The binder, an antibody Fv, covered the C-terminal end of the sequence shown for a ribonuclease inhibitor-like protein from Carassius auratus. This surface comprised a partly hydrophobic helix face, a short strand, the chain's acidic tip and neighbouring polar loops. All structures and effects on binding described here came from computation, and none was measured in an experiment.

Target: MNNNNLQDSGVKLLCTGLENINCKLEILSLKNNCITEGGCHVLAAALNSNPSNLTELDLSENKLGNPGMKIISTLFENVQCRLEKLNLKNNCITEGGCHVLAAALNSNPSNLTELDMSENKLGNPGMKIILTLFENVQCRLEKLKVSE

Starting Fv: VH: QVQLQESGPGLVKPSETLSLTCTVSGGSVTDLLRLWGWIRQPPGKGLEWIGSINHRRNTYYNPSLKSRVTISVDTSKNQFSLKMNSMTAADTAVYYCARLSVDIIPPESGQISINIGYWGQGTLVTVSS VL: QSALTQPPSVSGAPGQRVAISCTGSSANIGGGEEVHWYQQLPRTAPKLLIYGNDSRRSGVPDRFSGSQSGTSASLVITGLQPEDEADYFCQSNEVLSYNPVFGTGTKVTVL

A model of the two together, with the target as the first chain:
């Protein structure tokens, strides 16, 4: 049995519902679902096609990696994105993922106020890049979790 | 994996100065959003934070101990140290060095939250004549 | 202000639920500072168990859970196991200074 395929397949089924233009979902939690880069593609496509009311996304304790982080960061390139809280705790994210996320957030207005990067091995370069978000007047980040 | 190891004397005479060093491996004392701290525990009793130092050498001390405590860092050796003057029997305790994480939280929630993710194994310091 | 108050001890049989309270004030928990929990097994250093009120550290069993309300916090252990017999400390921070402040500690006994 392949748990990654079952979890990415489950994300695909969920995302079929999220693409409905009448979806009013504000909070989505996919915590600890073995989501990988493949699931990120499906999720980002669904949320970008109907970026309606979602303000909170919990992807904690998955296996996104830096490739998954690149895909999730595309959510912030959509001007209709209303995401306020993003939880990426324990997702195998390193410096490369920080670069991609910070680039998206620094180049685009966003509503993001809370970012949880706990239990990722960001290193000093990753930390330095993420901290630049507090220097950007267009970024409203108030909470940054980096505990390990 | 970050690891911390205390070193220093296990016995200190009353009125003398305790000097402990913590050696850090698997990480750097220059890491951002980390503090390097000392915590003590008298035998059979609770935990007391002594003080911390960050990568820029800013120090933070427990007000009850501040007059007798100095914490310093040696970046070339990847170490940080505790110096505590005027030791008494009440200072007999296990001394832990630790790495603290700094989280930024919303202003209405206090702005900074600090927790202690990595602890040394501890060293017993006995103050006795 | 100086210490968070915890019960000195709690006990339970294997499989039961125990709860440990951590009571602070407006100078720490009630001022919005988060609560963290440590497990100290006999003759060992404390280990971070829960941080940020309710976030389990990777590797901590899900039978451990944390919560915070008002000036207080709680650690709940369900399905109590013999290896859970330990001392448990809560920790928060003072508002404005952010200095760490520990609870008085609770001994959990498994009957």
């Amino acid at each position: 049995m392949n748990n990654n395929n079952l979890q990415d397949s489950g994300v695909k089924l969920l995302c079929t519902g999220l693409e409905n233009i009448n979806c009013k979902l504000e909070i989505l939690s996919l915590k600890n679902n073995c989501i990988t880069e493949g699931g990120c593609h499906v999720l980002a496509a669904a949320l970008n096609s109907n970026p309606s009311n979602l303000t909170e996304l919990d992807l904690s304790e998955n296996k996104l990696g830096n490739p998954g982080m690149k895909i999730i960061s595309t959510l912030f390139e959509n001007v209709q994105c209303r995401l306020e809280k993003l939880n990426l705790k324990n997702n195998c994210i390193t410096e490369g993922g920080c670069h991609v996320l910070a680039a998206a957030l620094n180049s685009n207005p966003s509503n993001l106020t809370e970012l949880d990067m706990s239990e990722n091995k960001l290193g000093n370069p990753g930390m330095k890049i993420i901290l630049t978000l507090f220097e950007n007047v267009q970024c409203r980040l108030e909470k940054l979790k980096v505990s390990e | 994996q970050v690891q911390l190891q205390e070193s220093g004397p296990g016995l200190v005479k009353p009125s003398e100065t305790l000097s402990l060093t913590c050696t850090v491996s698997g990480g750097s004392v220059t890491d951002l959003l980390r503090l390097w701290g000392w915590i003590r525990q008298p035998p059979g009793k609770g935990l007391e934070w002594i003080g911390s130092i960050n990568h820029r050498r800013n120090t933070y001390y427990n007000p009850s101990l501040k007059s007798r405590v100095t914490i310093s860092v040696d970046t070339s050796k990847n170490q940080f140290s505790l110096k505590m003057n005027s030791m008494t029997a009440a200072d007999t305790a296990v001394y832990y060095c630790a790495r603290l994480s700094v989280d930024i939280i919303p202003p209405e929630s206090g702005q900074i939250s600090i927790n202690i993710g990595y602890w040394g194994q501890g060293t017993l310091v006995t103050v006795s004549s | 202000q100086s210490a968070l108050t915890q019960p000195p001890s709690v006990s339970g049989a294997p499989g039961q639920r125990v709860a440990i309270s951590c009571t602070g004030s407006s100078a720490n928990i009630g001022g919005g500072e988060e609560v963290h929990w440590y497990q100290q097994l006999p003759r060992t250093a404390p280990k971070l168990l829960i941080y940020g009120n309710d976030s389990r550290r990777s590797g901590v069993p899900d039978r451990f859970s944390g919560s915070q309300s008002g000036t207080s916090a709680s650690l709940v252990i369900t399905g109590l196991q013999p290896e859970d017999e330990a001392d448990y400390f809560c920790q928060s921070n003072e508002v404005l200074s952010y200095n760490p402040v520990f609870g008085t500690g609770t001994k959990v006994t498994v009957l």

Binder residues carry H: or L: for the heavy or light chain, and target residues have no prefix. Numbering is sequential along each chain and follows no antibody scheme.

In the starting model, CDR-H1 lay against the helix at Asn124, Met127, Lys128 and Leu131, while CDR-H3 ran alongside Glu142 to Glu148. The light chain reached Lys145, the chain's tip and the loops bearing Lys89 and Glu119. Each candidate was made from the running best and compared with it.

## Candidate 1: L:E34Y

L:E34Y, in CDR-L1, was predicted to be strongly deleterious and was dropped. L:Glu34 had formed a salt bridge with Lys145, whereas the tyrosine variant could not be placed reliably on the target. Losing the negative charge opposite that lysine was a plausible cause, as was the ring's bulk.

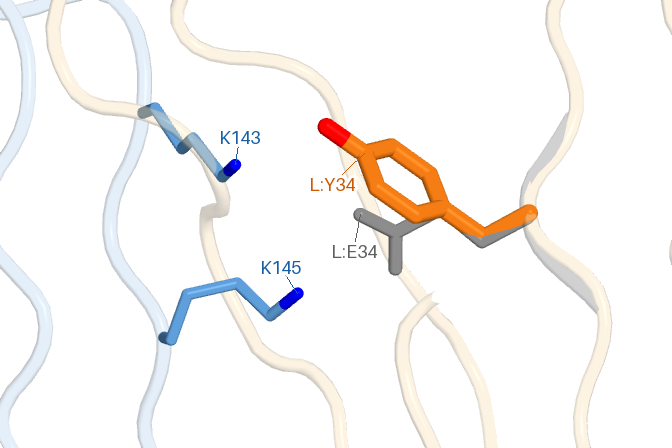
L:E34Y laid onto the earlier design's pose, with the old side chain gray, the new one orange, and target residues Lys143 and Lys145 blue. Throughout, dashed lines are the polar contacts of just the one model drawn; only those that persist from model to model count as bonds in the text.

## Candidate 2: H:L32Y

The modelled interaction became much weaker with H:L32Y in CDR-H1, so leucine stayed. It had rested against Met127 and Lys128, with its backbone hydrogen-bonded to Asn124. No dependable model of the new complex emerged, but a long, rigid aromatic side chain may have fitted poorly against the helix.

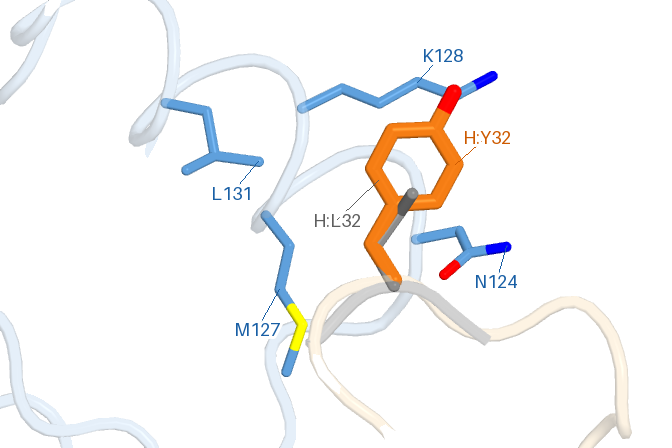
H:L32Y beside target residues Asn124, Met127, Lys128 and Leu131.

## Candidate 3: H:I105L

H:I105L, in CDR-H3, was expected to enhance affinity and became part of the running best. Both side chains lay against Lys143, while neighbouring H:Ile104 lost its packing with Leu144. Moving the side-chain branch away from the backbone may have relaxed the loop, though the contacts did not explain the gain.

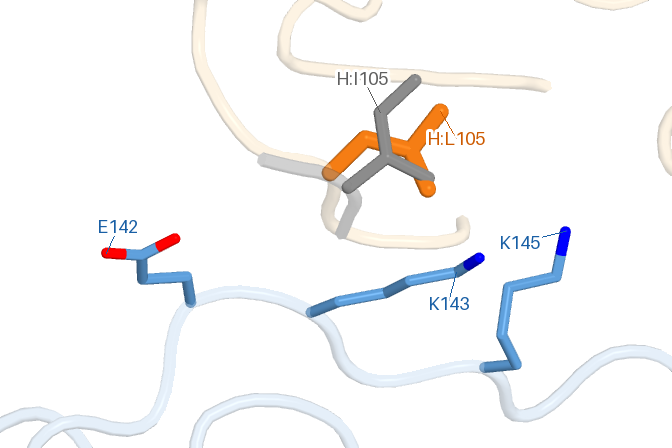
H:I105L with target residues Glu142, Lys143 and Lys145.

## Candidate 4: H:V102T

The CDR-H3 edit H:V102T was predicted to be neutral and was not kept. Valine and the similarly shaped threonine each only grazed Val146. At such a peripheral position, exchanging a methyl for a hydroxyl apparently mattered little.

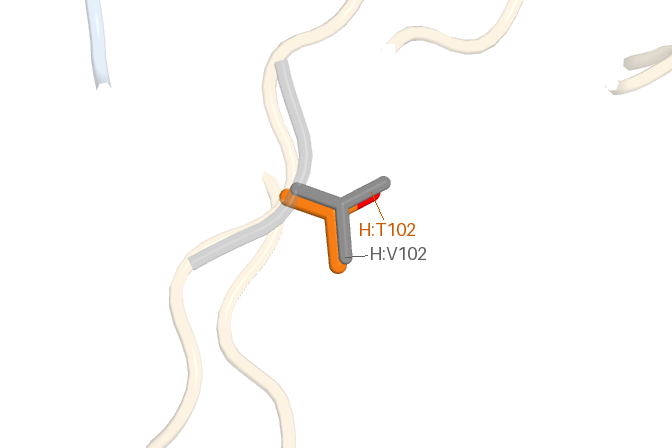
H:V102T, with no target residue near enough to be drawn.

## Candidate 5: H:D103Q

H:D103Q, in CDR-H3, had a large negative predicted effect and was discarded. In the running best, H:Asp103 lay against Lys145 and formed a salt bridge with it. It also hydrogen-bonded to the backbone of Val146 and Ser147 and to the Ser147 side chain. The variant's binding position was uncertain. Glutamine, longer and uncharged, probably could not reproduce this compact network.

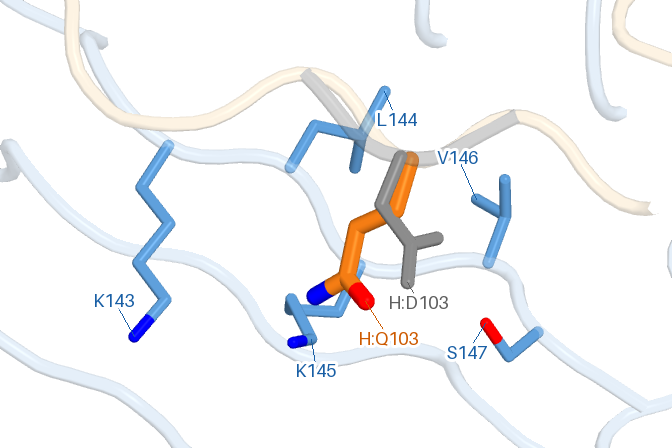
H:D103Q laid onto the earlier design's pose, beside target residues Lys143 to Ser147.

## Candidate 6: H:I104E

A sharp reduction in affinity was expected from H:I104E, also in CDR-H3, so isoleucine remained. H:Ile104 had packed against Phe134 and shared a backbone-to-backbone hydrogen bond with Leu144. The glutamate variant gave no trustworthy arrangement of the complex, perhaps because burying a charge beside a hydrophobic ring was costly.

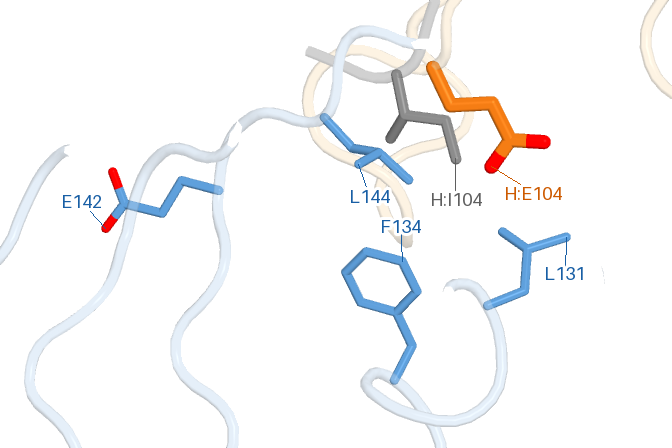
H:I104E among target residues Leu131, Phe134, Glu142 and Leu144.

## Candidate 7: H:P106N

With H:P106N in CDR-H3, the modelled interaction grew stronger, and the edit was carried forward. Proline had pressed against Glu142 and Lys143, whereas asparagine only brushed Glu142.

The new contacts lay elsewhere. H:Pro107 settled against Phe134 and Glu142, and H:Ser101 gained a hydrogen bond to the Glu148 backbone. A close approach between the like charges of H:Glu108 and Glu142 also disappeared. In exchange, H:Asp103 lost its salt bridge with Lys145, and H:Leu105 its packing with Lys143. Removing proline's backbone constraint probably let the loop find a better overall fit.

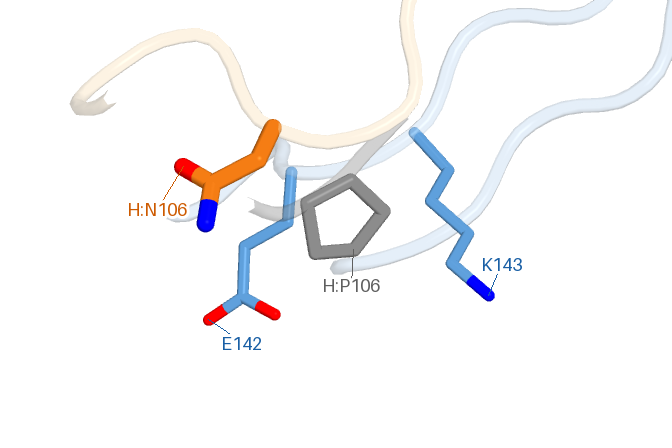
H:P106N next to target residues Glu142 and Lys143.

## Candidate 8: H:G117S

H:G117S, near the end of CDR-H3, was predicted to be deleterious and was set aside. Both residues made only marginal contact with Glu148, but the hydrogen bond from H:Ser101 to the Glu148 backbone was lost. Glycine's small size or flexibility may have helped the loop hold that bond.

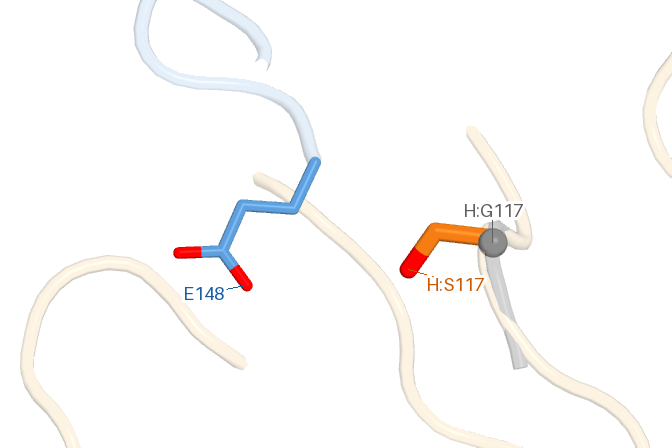
H:G117S near target residue Glu148.

## Candidate 9: H:N106H

Predicted affinity was essentially unchanged by H:N106H, and the running best kept asparagine. Histidine, like asparagine, scarcely reached Glu142. This suggested that the earlier gain at this CDR-H3 position owed more to removing proline than to any particular property of asparagine.

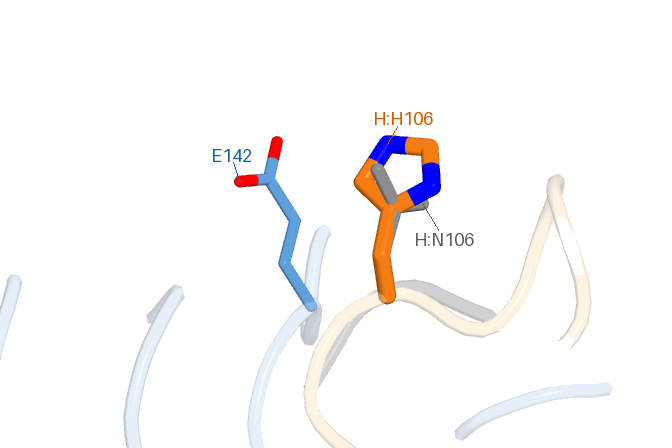
H:N106H near target residue Glu142.

## Candidate 10: H:I104W

The predicted effect of H:I104W was strongly negative, and the edit was dropped. Isoleucine had contacted Phe134 and the Leu144 backbone, but the tryptophan variant could not be positioned with any certainty. Together with the glutamate result, this suggested that the site needed moderate size as well as hydrophobicity.

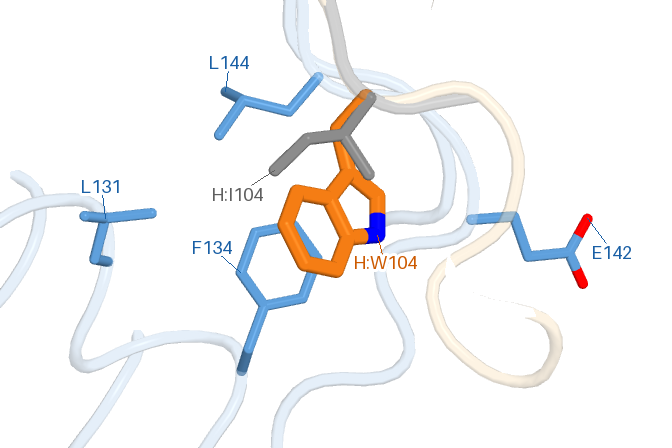
H:I104W among target residues Leu131, Phe134, Glu142 and Leu144.

## Candidate 11: H:D103E

H:D103E was expected to reduce affinity greatly and was not adopted. Glutamate still lay against Lys145 and hydrogen-bonded to the Ser147 side chain, but it lost the bonds to the backbone of Val146 and Ser147. H:Ser101 also lost its bond to Glu148, although H:Ile104 regained packing with Leu144. Since the charge was preserved, the likely problem was the extra methylene displacing the carboxylate from the target's backbone.

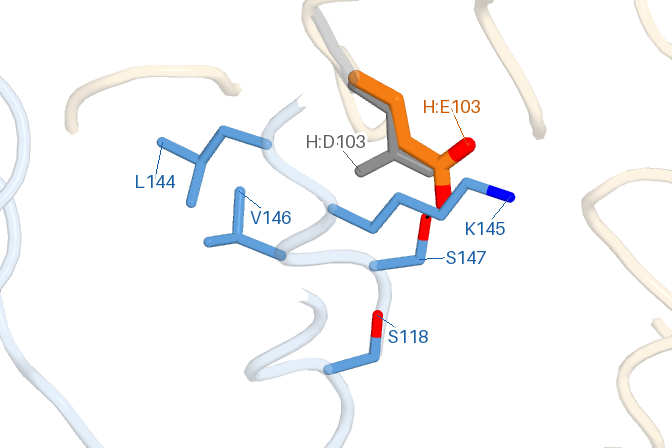
H:D103E with target residues Ser118 and Leu144 to Ser147.

## Candidate 12: H:D103I

H:D103I made the modelled interaction far weaker, so aspartate was retained. The variant yielded no reliable structure of the complex. Isoleucine's nonpolar side chain could not supply aspartate's hydrogen bonds to Val146 and Ser147, and all three replacements pointed to a need for a short hydrogen-bond acceptor.

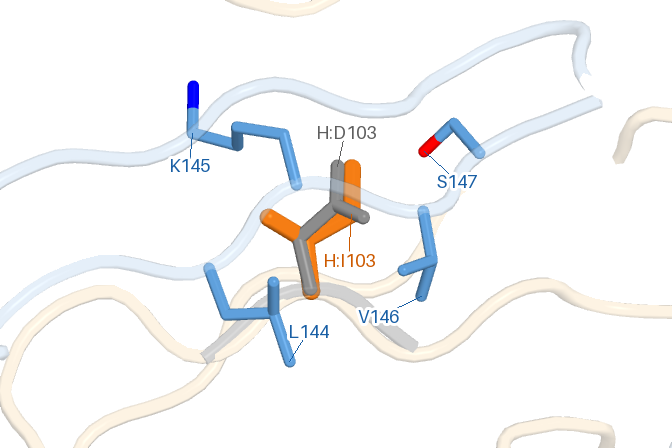
H:D103I laid onto the earlier design's pose, beside target residues Leu144 to Ser147.

## Candidate 13: H:R99L

At the base of CDR-H3, H:R99L was predicted to be neutral and was not carried forward. Arginine's salt bridge with Glu148 gave way to a glancing contact, while H:Ile104 regained packing with Leu144. That packing may have compensated, or the bridge may have been dispensable because H:Arg34 also paired with Glu148.

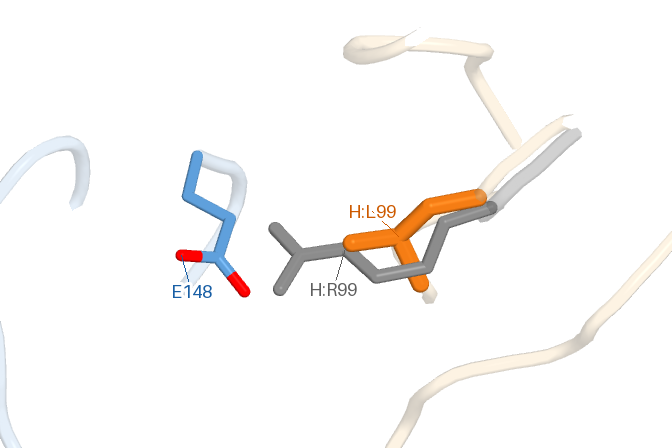
H:R99L beside target residue Glu148.

## Candidate 14: L:Y51W

The framework edit L:Y51W had a negative predicted effect and was discarded. Tyrosine had sat against Ser118, Glu119 and Ser147 and hydrogen-bonded to Glu119. Tryptophan kept the serine contacts and reached Lys89, but lost both interactions with Glu119. That loss apparently outweighed the added packing, including renewed contact between H:Ile104 and Leu144.

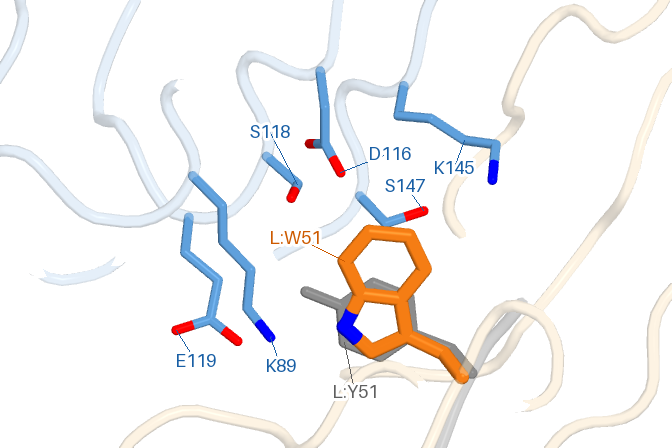
L:Y51W with target residues including Lys89, Ser118, Glu119 and Ser147.

## Candidate 15: H:P107Y

H:P107Y, in CDR-H3, was predicted to be beneficial and joined the running best. Tyrosine preserved proline's packing against Phe134 and Glu142 and added a backbone-to-backbone hydrogen bond with Glu142. Proline has no amide hydrogen to donate, so the gain may have come from freeing the backbone as much as from adding the aromatic ring.

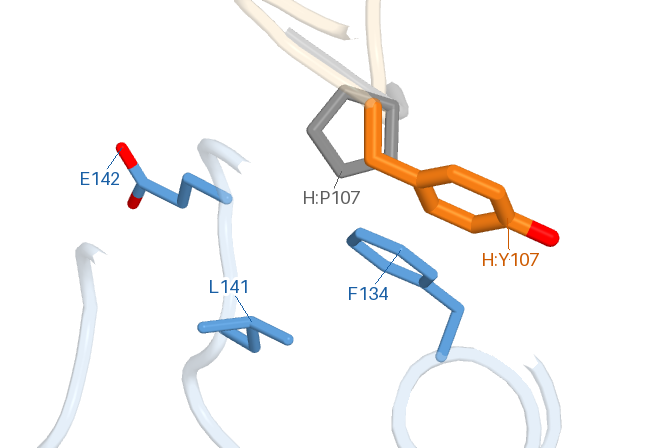
H:P107Y with target residues Phe134, Leu141 and Glu142.

## Candidate 16: H:L32I

The modelled interaction stayed about as strong with H:L32I, and leucine was kept in CDR-H1. Isoleucine reproduced the backbone hydrogen bond to Asn124 and the packing against Met127 and Lys128. The helix face seemed to accept either aliphatic isomer, in contrast to the larger tyrosine.

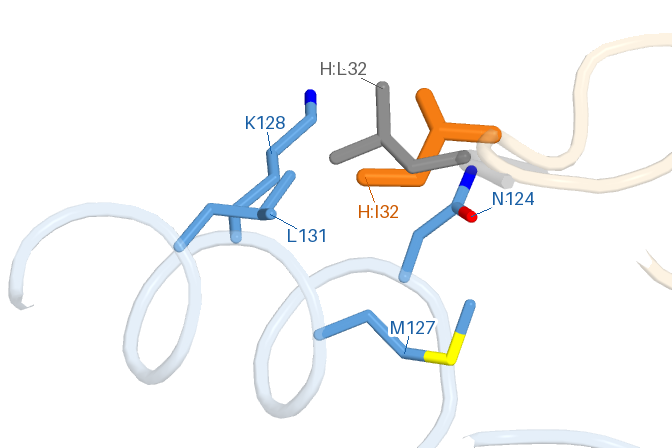
H:L32I beside target residues Asn124, Met127, Lys128 and Leu131.

## Candidate 17: H:L105Y

H:L105Y was expected to reduce affinity and was not kept. By this stage leucine only skimmed Glu142 and Lys143, whereas tyrosine lay firmly against Lys143. The contacts did not account for the decline, but closer packing at this CDR-H3 position was evidently no guarantee of improvement.

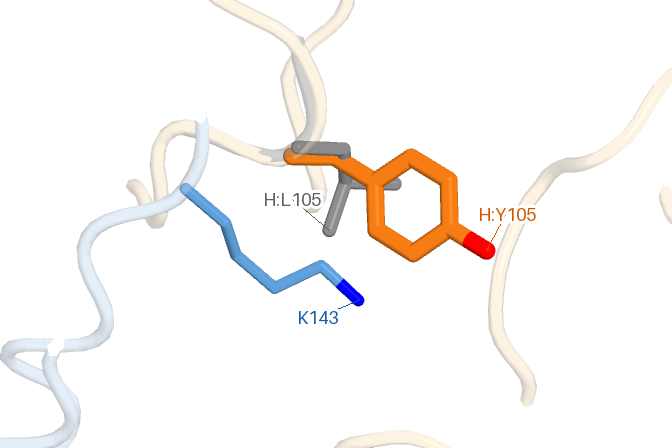
H:L105Y next to target residue Lys143.

## The resulting design

Candidate 15 was the overall best, combining H:I105L+H:P106N+H:P107Y. Its modelled interaction was much stronger than that of the starting Fv.

Final Fv: VH: QVQLQESGPGLVKPSETLSLTCTVSGGSVTDLLRLWGWIRQPPGKGLEWIGSINHRRNTYYNPSLKSRVTISVDTSKNQFSLKMNSMTAADTAVYYCARLSVDILNYESGQISINIGYWGQGTLVTVSS VL: QSALTQPPSVSGAPGQRVAISCTGSSANIGGGEEVHWYQQLPRTAPKLLIYGNDSRRSGVPDRFSGSQSGTSASLVITGLQPEDEADYFCQSNEVLSYNPVFGTGTKVTVL

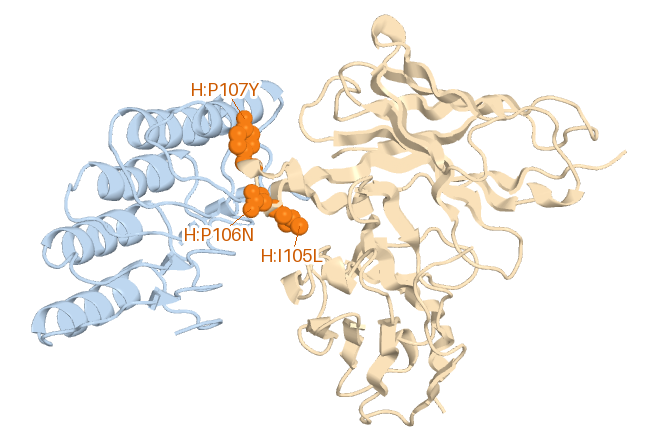
The whole final complex, with the target pale blue, the binder pale orange and the side chains that differ from the start as orange spheres.

## What the target favored

The predictions favored a CDR-H3 that hydrogen-bonded to the target's backbone between Glu142 and Glu148. Its anchors were the short carboxylate of H:Asp103, facing Val146 and Ser147, and the medium-sized hydrophobic side chain of H:Ile104, against Phe134. Further along, they preferred leucine at H:105, asparagine or histidine over proline at H:106, and tyrosine over proline at H:107.

Around that loop, they favored leucine or isoleucine at H:32 against the helix, acidic L:Glu34 opposite Lys145, and the hydrogen-bonding phenol of L:Tyr51 beside Glu119. H:Leu33 and H:Arg34 also contacted the target but were never varied, while H:Val102 and H:Arg99 each tolerated the one replacement tried.

The edits to avoid, on these predictions, were a longer or nonpolar side chain at H:103, a negative charge at H:104, serine in place of H:Gly117, and bulkier aromatics at H:32, H:104, H:105, L:34 or L:51.